The target is homoserine O-acetyltransferase from the cyanobacterium Nostoc punctiforme. The site considered here lies mostly toward its amino terminus, where strands and neighboring loops expose a mixture of hydrophobic and polar side chains.

Target sequence: MIYSDFISPQTQFYQLTVPFQLESGKVLIGVQVAYRSWGELNAQGDNGVLICHALTGSADADDWWEPLFGSGKAFNPDRDFIVCSNILGSCYGTTGPTTINPTTRKPYGVSFPKITIRDMVRLQAVLLEYLGVQSLRFVIGGSLGGMQSLEWALLYPDKVKSIAPIAVSGRHSAWCIGLSEAQRQAIYADPNWQGGNYTLDAPPNQGLAVARMMAMSTYRSWDSFTTRFGRQYDPSEKFAIASYLQHQGQKLTERFDANTYIILTHAMDGHDIARDRTAPNLSDYESVLGSIQQPTLVVAIDSDILYPPVEQQELANLIPNAQLSWLKSTHGHDAFLIDMAALNEIIQQNHEFVLF

Starting minibinder, 87 residues long: MSEVVEEAIEVLRELAEEAGEGDEIRLLISRYEEDGEKRYFVTIYFQSDGYMRQFFLALMTEDELRELLDAMEEEGIEVSIEELPER

Folding the sequences together gives this model.
């Protein structure tokens, strides 16, 4: 199989009519955004809600966050105009390593330029302007999506009324950077990697599967693996946990691209809200968080070993109008994708005072 | 026929041979202006069973776009054509 994306038939497209300049100064032409929307924009253009997806997510937010959609839910299409786009550099229709470079008429592949979280946010802003959205009532996402929500508040303070960063930090820690590097090295070690110039019939799927197995271990918890798997064997006489991780690794290779994994994890490692906003030092990070004036719902997961709760506590302590809410779960980082009923309640209870 | 138009037509032919019941070949046309000259981004998607992938993207002149549309009609290649609005 040679494709890496799965796009619902309800996906809409916007083609930029002008060049798109990256933070690096590099310029892309022919940028396309593949997105989904629900509900209707009101006459004032101020009922927008932006959902920002995570590393291996997509614009199909009504699928991976289905329990949060509907009347009486956090994302109510009767009230809100809800948008989720596939991020810049992803592999689900928005311009990235798997899309065609209009200059060469071939996929970008490894030639796709380095991008930043700010590039993702700036492209989302272009999309929302095209859609007529005047202001966002609320910008929300977990993990990589939470990074986007923080940068939205900083880059477009007059356009964003509130944000909800979930299970995230304002910058990638040495812990996260080290884990990302190990995952990239697994991909590089695949004999099919070929410096990112791999062929469609021989992609580095073994390396990508290993990267995913490492990632999945960080998305759960010691308690979760112990309770679910223990030292049990599956019917094939392998440890159940080993079989589970191998299966999860294989599944990702059916739906994701190795160059995309490299580009997006580099973008995540480069995440630092204090980078290039003032002469940076440790006190400058605190000043940048202190400058976020929007009501902010910070969600921490008590069992998260990837973005430990101390990082969400730091956000809540330093952002002036923040509230810290706990999604208590044994599932680790992935709880924001598993314990969705509890997450829906947290969002509704805490966000109500901001924009009703 | 220009080289970019020949490439687009070859892509369309290959997709038309591959397409089965329920499949759709989609041609997206977006206007793009450079130095006062009209240009068009032409994108070809193939959609099948919840799968969609981009197979072609190029910048074309107005003459090249007209040439492509004429060639598609002449060969009877069935596609869904969408012109995206300007903003």
């Amino acid at each position: 199989m040679i494709y890496s994306d799965f796009i619902s038939p309800q996906t809409q497209f916007y083609q930029l009519t002008v060049p798109f300049q990256l933070e690096s100064g590099k310029v892309l032409i022919g940028v396309q955004v593949a997105y989904r929307s629900w509900g209707e924009l009101n006459a004032q253009g101020d009922n927008g809600v932006l959902i920002c997806h995570a590393l291996t997510g997509s614009a199909d937010a009504d699928d991976w966050w289905e329990p949060l959609f509907g009347s009486g839910k956090a994302f109510n299409p009767d009230r809100d105009f809800i948008v989720c786009s596939n991020i810049l550099g992803s592999c689900y229709g928005t311009t990235g390593p798997t899309t065609i470079n209009p200059t060469t008429r071939k996929p970008y592949g490894v030639s796709f330029p380095k991008i930043t979280i700010r590039d993702m946010v700036r492209l989302q802003a272009v999309l929302l302007e095209y859609l007529g959205v005047q202001s966002l009532r609320f910008v929300i996402g977990g993990s990589l999506g939470g990074m986007q929500s923080l940068e939205w508040a900083l880059l477009y303070p007059d356009k964003v009324k509130s944000i909800a960063p979930i299970a995230v930090s304002g910058r990638h820690s040495a812990w996260c950077i080290g884990l990302s590097e190990a995952q990239r090295q697994a991909i590089y070690a695949d004999p099919n990697w070929q410096g990112g110039n791999y062929t469609l019939d021989a992609p580095p799927n073994q390396g990508l599967a290993v990267a995913r197995m490492m990632a999945m271990s960080t998305y759960r918890s010691w308690d979760s693996f112990t309770t679910r798997f223990g030292r049990q064997y599956d019917p094939s006489e392998k440890f159940a946990i080993a079989s589970y991780l191998q299966h999860q690794g294989q599944k990702l290779t059916e739906r994701f691209d190795a160059n995309t994994y490299i580009i997006l994890t580099h973008a995540m490692d480069g995440h630092d809200i204090a980078r290039d906003r003032t002469a940076p030092n440790l006190s400058d990070y605190e000043s940048v968080l202190g400058s976020i004036q929007q009501p902010t719902l910070v969600v921490a997961i008590d069992s998260d070993i990837l973005y430990p709760p101390v990082e969400q506590q730091e956000l809540a302590n330093l952002i002036p109008n923040a509230q810290l809410s706990w999604l208590k779960s044994t599932h680790g980082h992935d709880a924001f994708l598993i314990d969705m009923a509890a997450l829906n309640e947290i969002i509704q209870q805490n966000h109500e005072f901001v924009l009703f | 026929m220009s080289e970019v138009v020949e490439e687009a037509i070859e892509v369309l032919r290959e997709l038309a041979e591959e397409a089965g019941e329920g499949d759709e070949i989609r041609l997206l046309i977006s206007r793009y202006e450079e130095d006062g000259e009209k240009r068009y981004f032409v994108t070809i998607y193939f959609q099948s069973d919840g799968y969609m992938r981009q197979f072609f993207l190029a910048l074309m002149t107005e003459d090249e776009l007209r040439e492509l549309l004429d060639a598609m009609e002449e060969e009877g290649i069935e596609v869904s054509i969408e012109e995206l609005p300007e903003r």

Every structure here is modeled, and every binding outcome is predicted from such a model rather than measured.

The binder initially meets the site with three strands, its first helix and its tail. The strands cover target residues including F13, Q15, T17, I100 and P102, the helix reaches target R105, and the tail rests on target Y130. Each candidate is made from, and compared with, the current lead, meaning the best design so far.

## Candidate 1: V4W and Y32H

Binder V4, in the first helix, lies against target R105, while binder Y32, in the first strand, covers target T17, V18 and P19. The predicted binding outcome for V4W with Y32H, relative to the starting design, is a large loss.

The binder can no longer be placed reliably, so there are no new contacts to interpret. Tryptophan may crowd the helix contact, or histidine may cover the other patch poorly. The starting design remains the current lead.

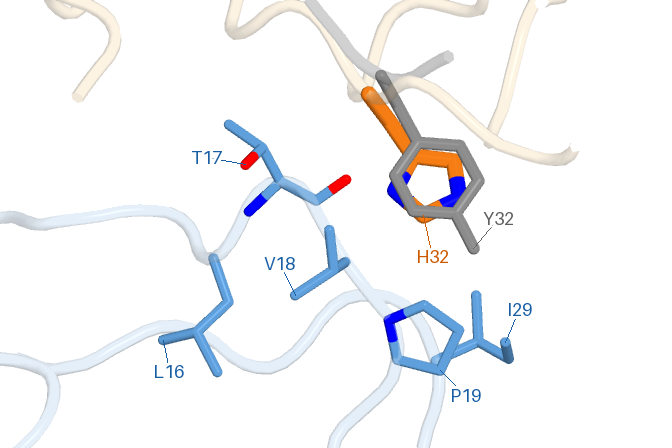
Y32H is shown near target T17, V18 and P19, with the old side chain gray, the new one orange and target residues blue. Throughout, dashed lines are the polar contacts of just the one model drawn; the text follows the consensus of the predictions, so the two can differ.

## Candidate 2: R26H, L28F and R87H

In the binder's first strand, R26 grazes target F13 and L28 rests against it. Terminal binder R87 brushes target Y14, T17, E129 and Y130. Together, the replacements appear to impair predicted binding.

Binder H26 has no stable partner, F28 still meets target F13, and H87 only skims target Y14 and T17. Binder F55 gains contact with target M1. These modest shifts do not explain the loss, and the set is dropped.

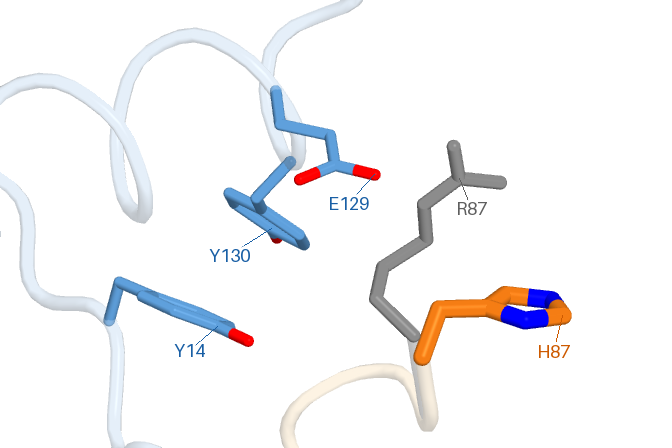
R87H is shown with target Y14, E129 and Y130.

## Candidate 3: F55Y

Binder F55, in the third strand, makes only glancing contact with target I100. Predicted engagement of the target by the F55Y variant persists essentially unchanged.

The tyrosine settles against target I2. The position seems to tolerate an added hydroxyl without profiting from it, and the current lead stands.

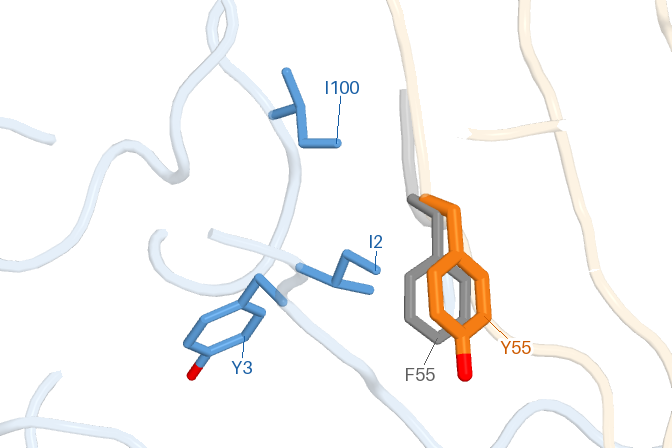
F55Y is shown with target I2, Y3 and I100.

## Candidate 4: E7M and A58L

Both binder residues meet target R105: helical E7 forms a salt bridge with it, and third-strand A58 sits against it. Compared with the current lead, the computed outcome of E7M with A58L is a large loss.

No dependable bound arrangement emerges. Methionine cannot supply the negative charge, and leucine may be too bulky for the alanine's space, but either could be responsible. Neither is kept.

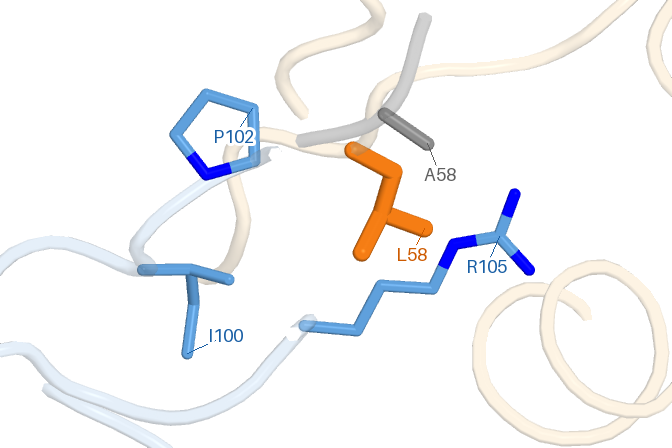
A58L is shown with target I100, P102 and R105.

## Candidate 5: Q47M and L57I

Binder Q47, in the second strand, touches target P9, and binder L57, in the third, lies on target I100 and P102. In the model, Q47M with L57I appears to impair binding.

Both new side chains keep those partners, and binder E7 adds packing against target R105. The contacts offer no clear cause for the decline, and the current lead stays.

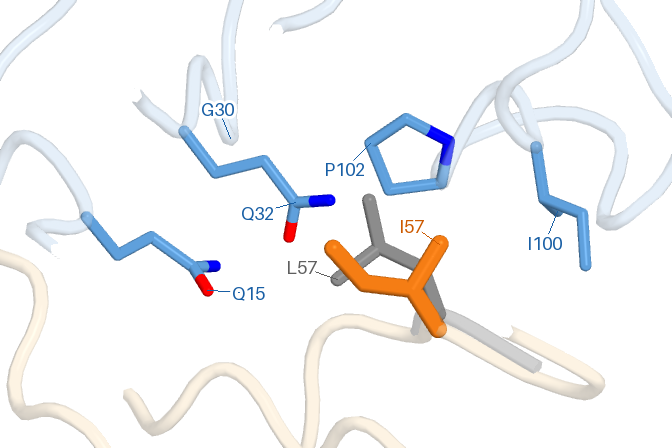
L57I is shown with target Q15, I100 and P102.

## Candidate 6: S30A and E86S

Binder S30, in the first strand, rests on target Q15, while E86 in the binder's tail has no consistent partner. With S30A and E86S, predicted engagement intensifies.

Both new residues touch target Q15. Binder F41 also gains target T17, although binder Y32 loses target V18. A less polar strand surface or a closer approach by the shorter tail side chain could explain the gain. Both replacements enter the current lead.

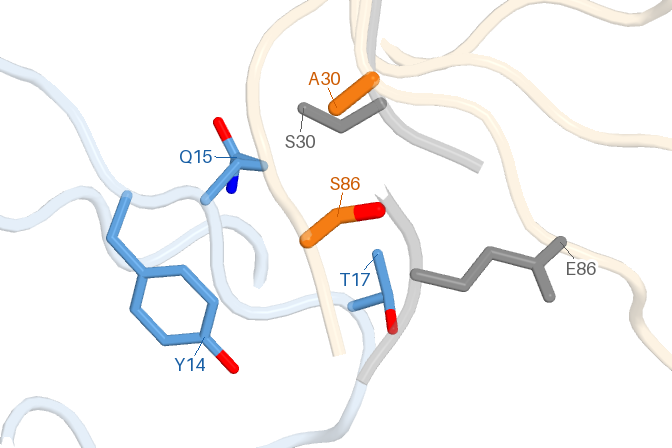
S30A and E86S are shown with target Y14, Q15 and T17.

## Candidate 7: Y32F, M52L and R87N

Binder Y32 now rests on target T17. Third-strand M52 contacts target I7, P9 and F13 and shares a backbone hydrogen bond with I7, while binder R87 bonds through its backbone to target Y14 and T17. The predicted outcome for the three replacements, against the current lead, is a gain.

Binder F32 and L52 preserve their predecessors' contacts, and N87 hydrogen-bonds to target T17. Leucine may fill the hydrophobic patch with less flexibility to surrender than methionine, but its contribution is not isolated. All three carry forward.

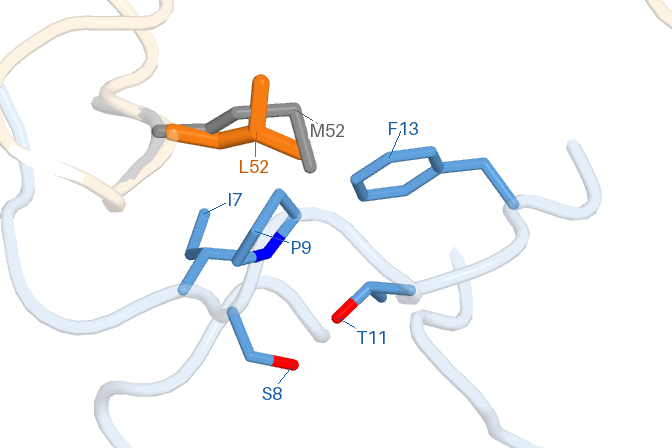
M52L is shown with target I7, P9 and F13.

## Candidate 8: F41Y and F55Y

Binder F41, in the second strand, spans target Q15, T17, G30 and P102, and binder F55 now touches target M1. Replacing both with tyrosine appears to have little effect on predicted binding.

Binder Y41 keeps all those partners except target P102, Y55 merely brushes target I100, and binder P85 gains target Y14. Retaining the rings probably preserves enough packing to break even. The current lead is unchanged.

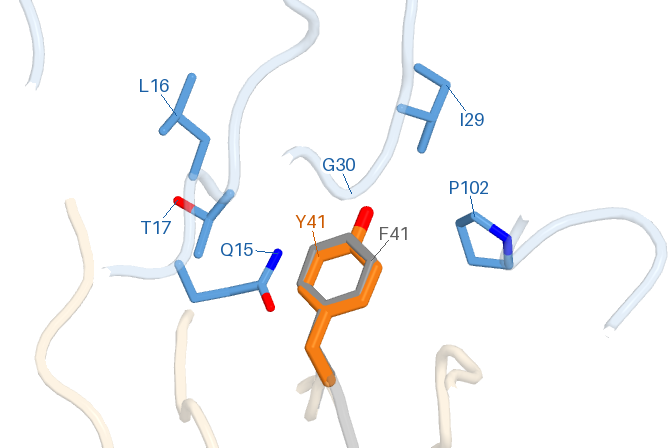
F41Y is shown with target Q15, T17, G30 and P102.

## Candidate 9: F41N

Here the binder's ring over target Q15, T17, G30 and P102 gives way to a small polar amide. Predicted engagement by the F41N variant wanes sharply.

Asparagine reaches only target Q15. Because this replacement comes alone, the loss can be assigned to position 41. The likely requirement is a broad packing surface, which phenylalanine and tyrosine both supply. Binder F41 stays.

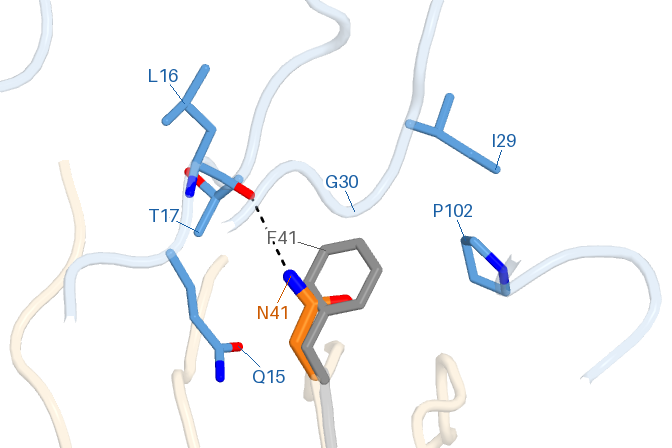
F41N is shown with target Q15, T17, G30 and P102.

## Candidate 10: V4E and P85L

Binder V4 lies against target R105, and P85 in the tail lies against target Y130. The computed binding outcome for V4E with P85L is a loss relative to the current lead.

Both contacts survive, and binder E4 and E3 each form a salt bridge with target R105, but binder F41 loses target P102. Exposed salt bridges often contribute little because water competes for the charges, and removing proline may loosen the tail. The pair is discarded.

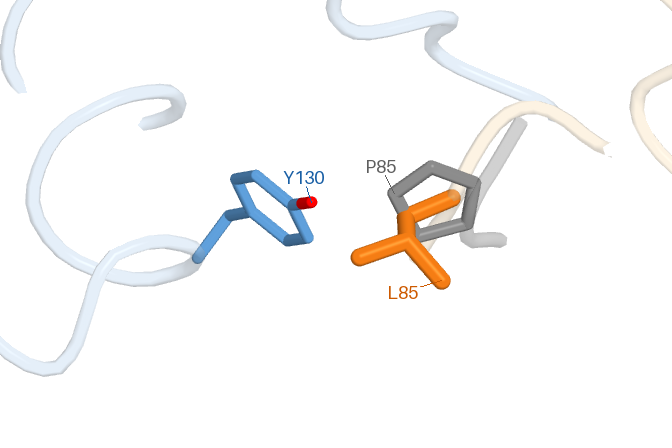
P85L is shown with target Y130.

## Candidate 11: L57A

This replacement trims binder L57, which rests on target I100 and P102, to a methyl side chain. L57A appears to improve predicted binding.

Alanine retains both partners, and binder L59 gains a backbone-to-backbone hydrogen bond with target P102. Removing leucine plausibly lets the strand settle against the target loop. L57A joins the current lead.

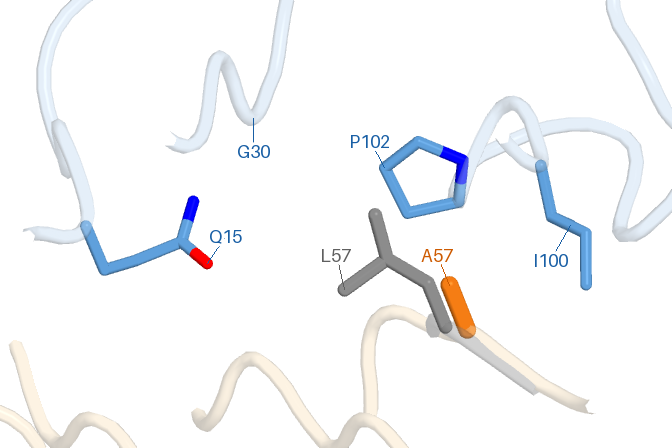
L57A is shown with target Q15, G30, I100 and P102.

## Candidate 12: G50D and A58L

Binder G50, in a loop, grazes target P9, and binder A58 sits against target R105. With G50D and A58L, modeled engagement falls steeply.

Those contacts persist, but binder F41 loses target I29 and P102, and binder A57 also loses P102. Both candidates containing A58L fare very poorly, suggesting that leucine pushes the surfaces apart. It is not tested alone, however, and replacing glycine could strain the loop. Neither replacement is kept.

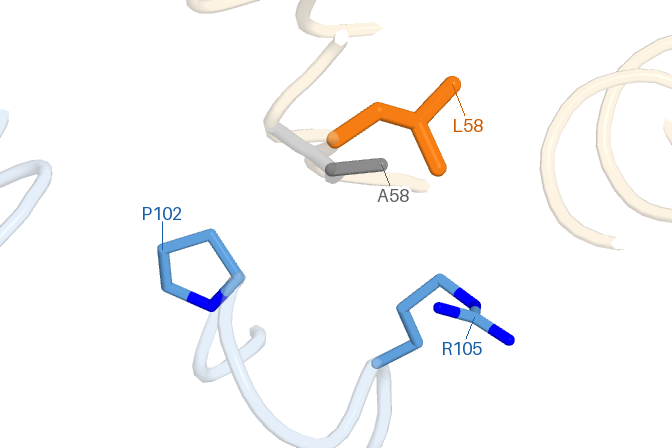
A58L is shown with target P102 and R105.

## Candidate 13: A57Y

Binder A57, touching target I100 and P102, becomes a large aromatic residue. The predicted outcome for A57Y, with the current lead as the comparison, is a wash.

Tyrosine keeps those partners, adds packing with target G30 and Q32, and hydrogen-bonds to target Q15 and the G30 backbone. Meanwhile, the hydrogen bonds from binder Y45 to target Q32 and from binder L59 to target P102 disappear. Gains and losses seem to cancel, so size alone does not govern this position. Alanine stays.

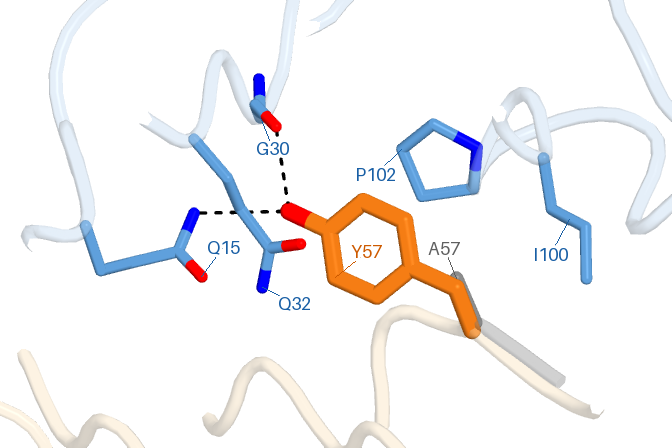
A57Y is shown with target Q15, G30, Q32, I100 and P102.

## Candidate 14: F41A, L52I and S86I

Binder F41 now covers target Q15, T17, I29, G30 and P102. Binder L52 meets target I7, P9 and F13, and binder S86 touches target Q15. Together, the replacements appear to impair predicted binding severely.

Binder A41 retains only target Q15, I52 loses target F13 and the backbone bond to I7, and I86 has no lasting contact. Hydrogen bonds to target Q32 and P102 also vanish. Given F41N, losing the ring is a likely contributor, although the other replacements may share responsibility. The current lead holds.

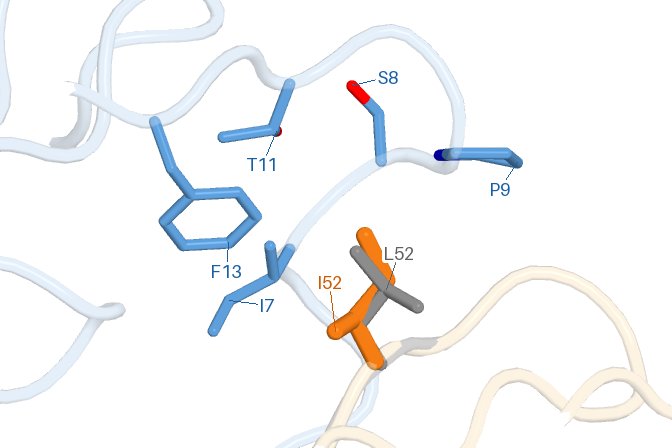
L52I is shown with target I7, P9 and F13.

## Candidate 15: F32W, F56M and L84K

Binder F32 rests on target T17, third-strand F56 on target R105, and tail residue L84 on target F13 and Q15. Predicted engagement by this variant wanes greatly.

Tryptophan spreads over target T17, V18, P19 and I29, but binder F41 loses T17 and I29, perhaps through competition for that surface. Binder M56 only skims target I100 and R105, and K84 only skims target F13 and Y130. The lost packing probably outweighs the tryptophan's wider reach, and none of the three is retained.

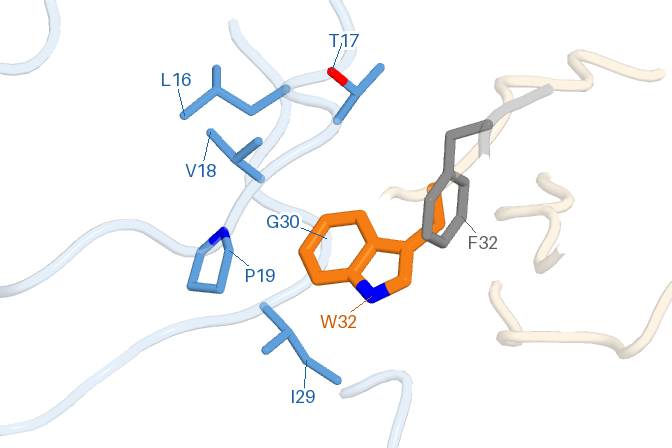
F32W is shown with target T17, V18, P19 and I29.

## Candidate 16: F41V and Q47R

Binder F41 spans target Q15, T17, I29, G30 and P102, whereas binder Q47 now just brushes target P9. Against the current lead, the predicted outcome for F41V with Q47R is a loss.

Valine reaches only target Q15 and G30, and arginine finds no regular partner. Binder F32 gains target V18 and P19, but other contacts with target P9, F13 and Q32 lapse. A small hydrophobic residue seems an incomplete substitute for the ring, though Q47R may also contribute. The pair is dropped.

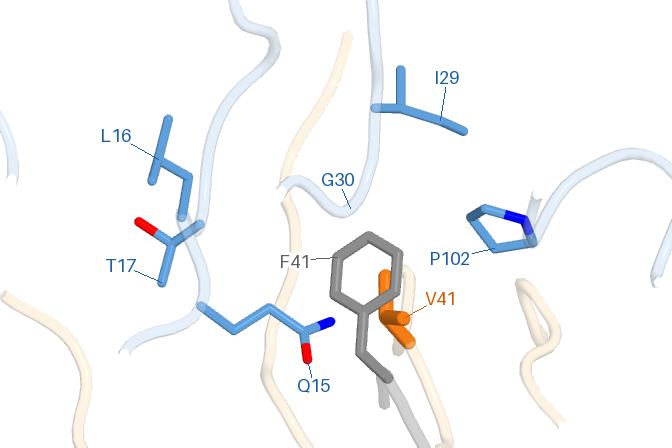
F41V is shown with target Q15, T17, I29, G30 and P102.

## The final design and its lessons

The best design is candidate 11, which carries S30A, Y32F, M52L, L57A, E86S and R87N. Its interface is modeled with confidence, and its predicted binding is far better than that of the starting design.

Final sequence: MSEVVEEAIEVLRELAEEAGEGDEIRLLIARFEEDGEKRYFVTIYFQSDGYLRQFFAALMTEDELRELLDAMEEEGIEVSIEELPSN

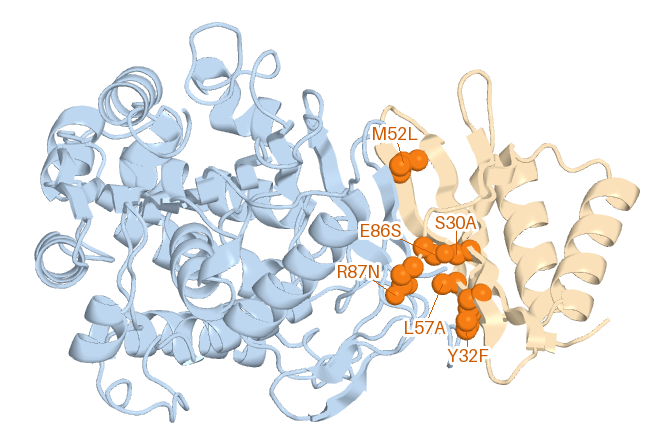
The final complex is shown with the target pale blue, the binder pale orange and side chains that differ from the start as orange spheres.

The predictions most clearly favor an aromatic ring at binder position 41, covering the target surface around Q15, T17 and G30. At binder position 57, beside target I100 and P102, they prefer alanine to leucine, while tyrosine does about as well as alanine through different contacts.

Other preferences rest on grouped replacements and are less certain. The favored binder places L52 on target I7, P9 and F13, F32 on target T17, and small A30 and S86 beside target Q15. Its tail offers hydrophobic L84 to target F13, P85 to target Y130, and hydrogen-bonding N87 to target T17. Around target R105, it keeps acidic E7 with nonpolar V4, F56 and A58.

The predictions argue against small side chains at binder position 41 and, more tentatively, against leucine at 58. They also give no reward for extra salt bridges or larger rings in candidates that give up established packing elsewhere.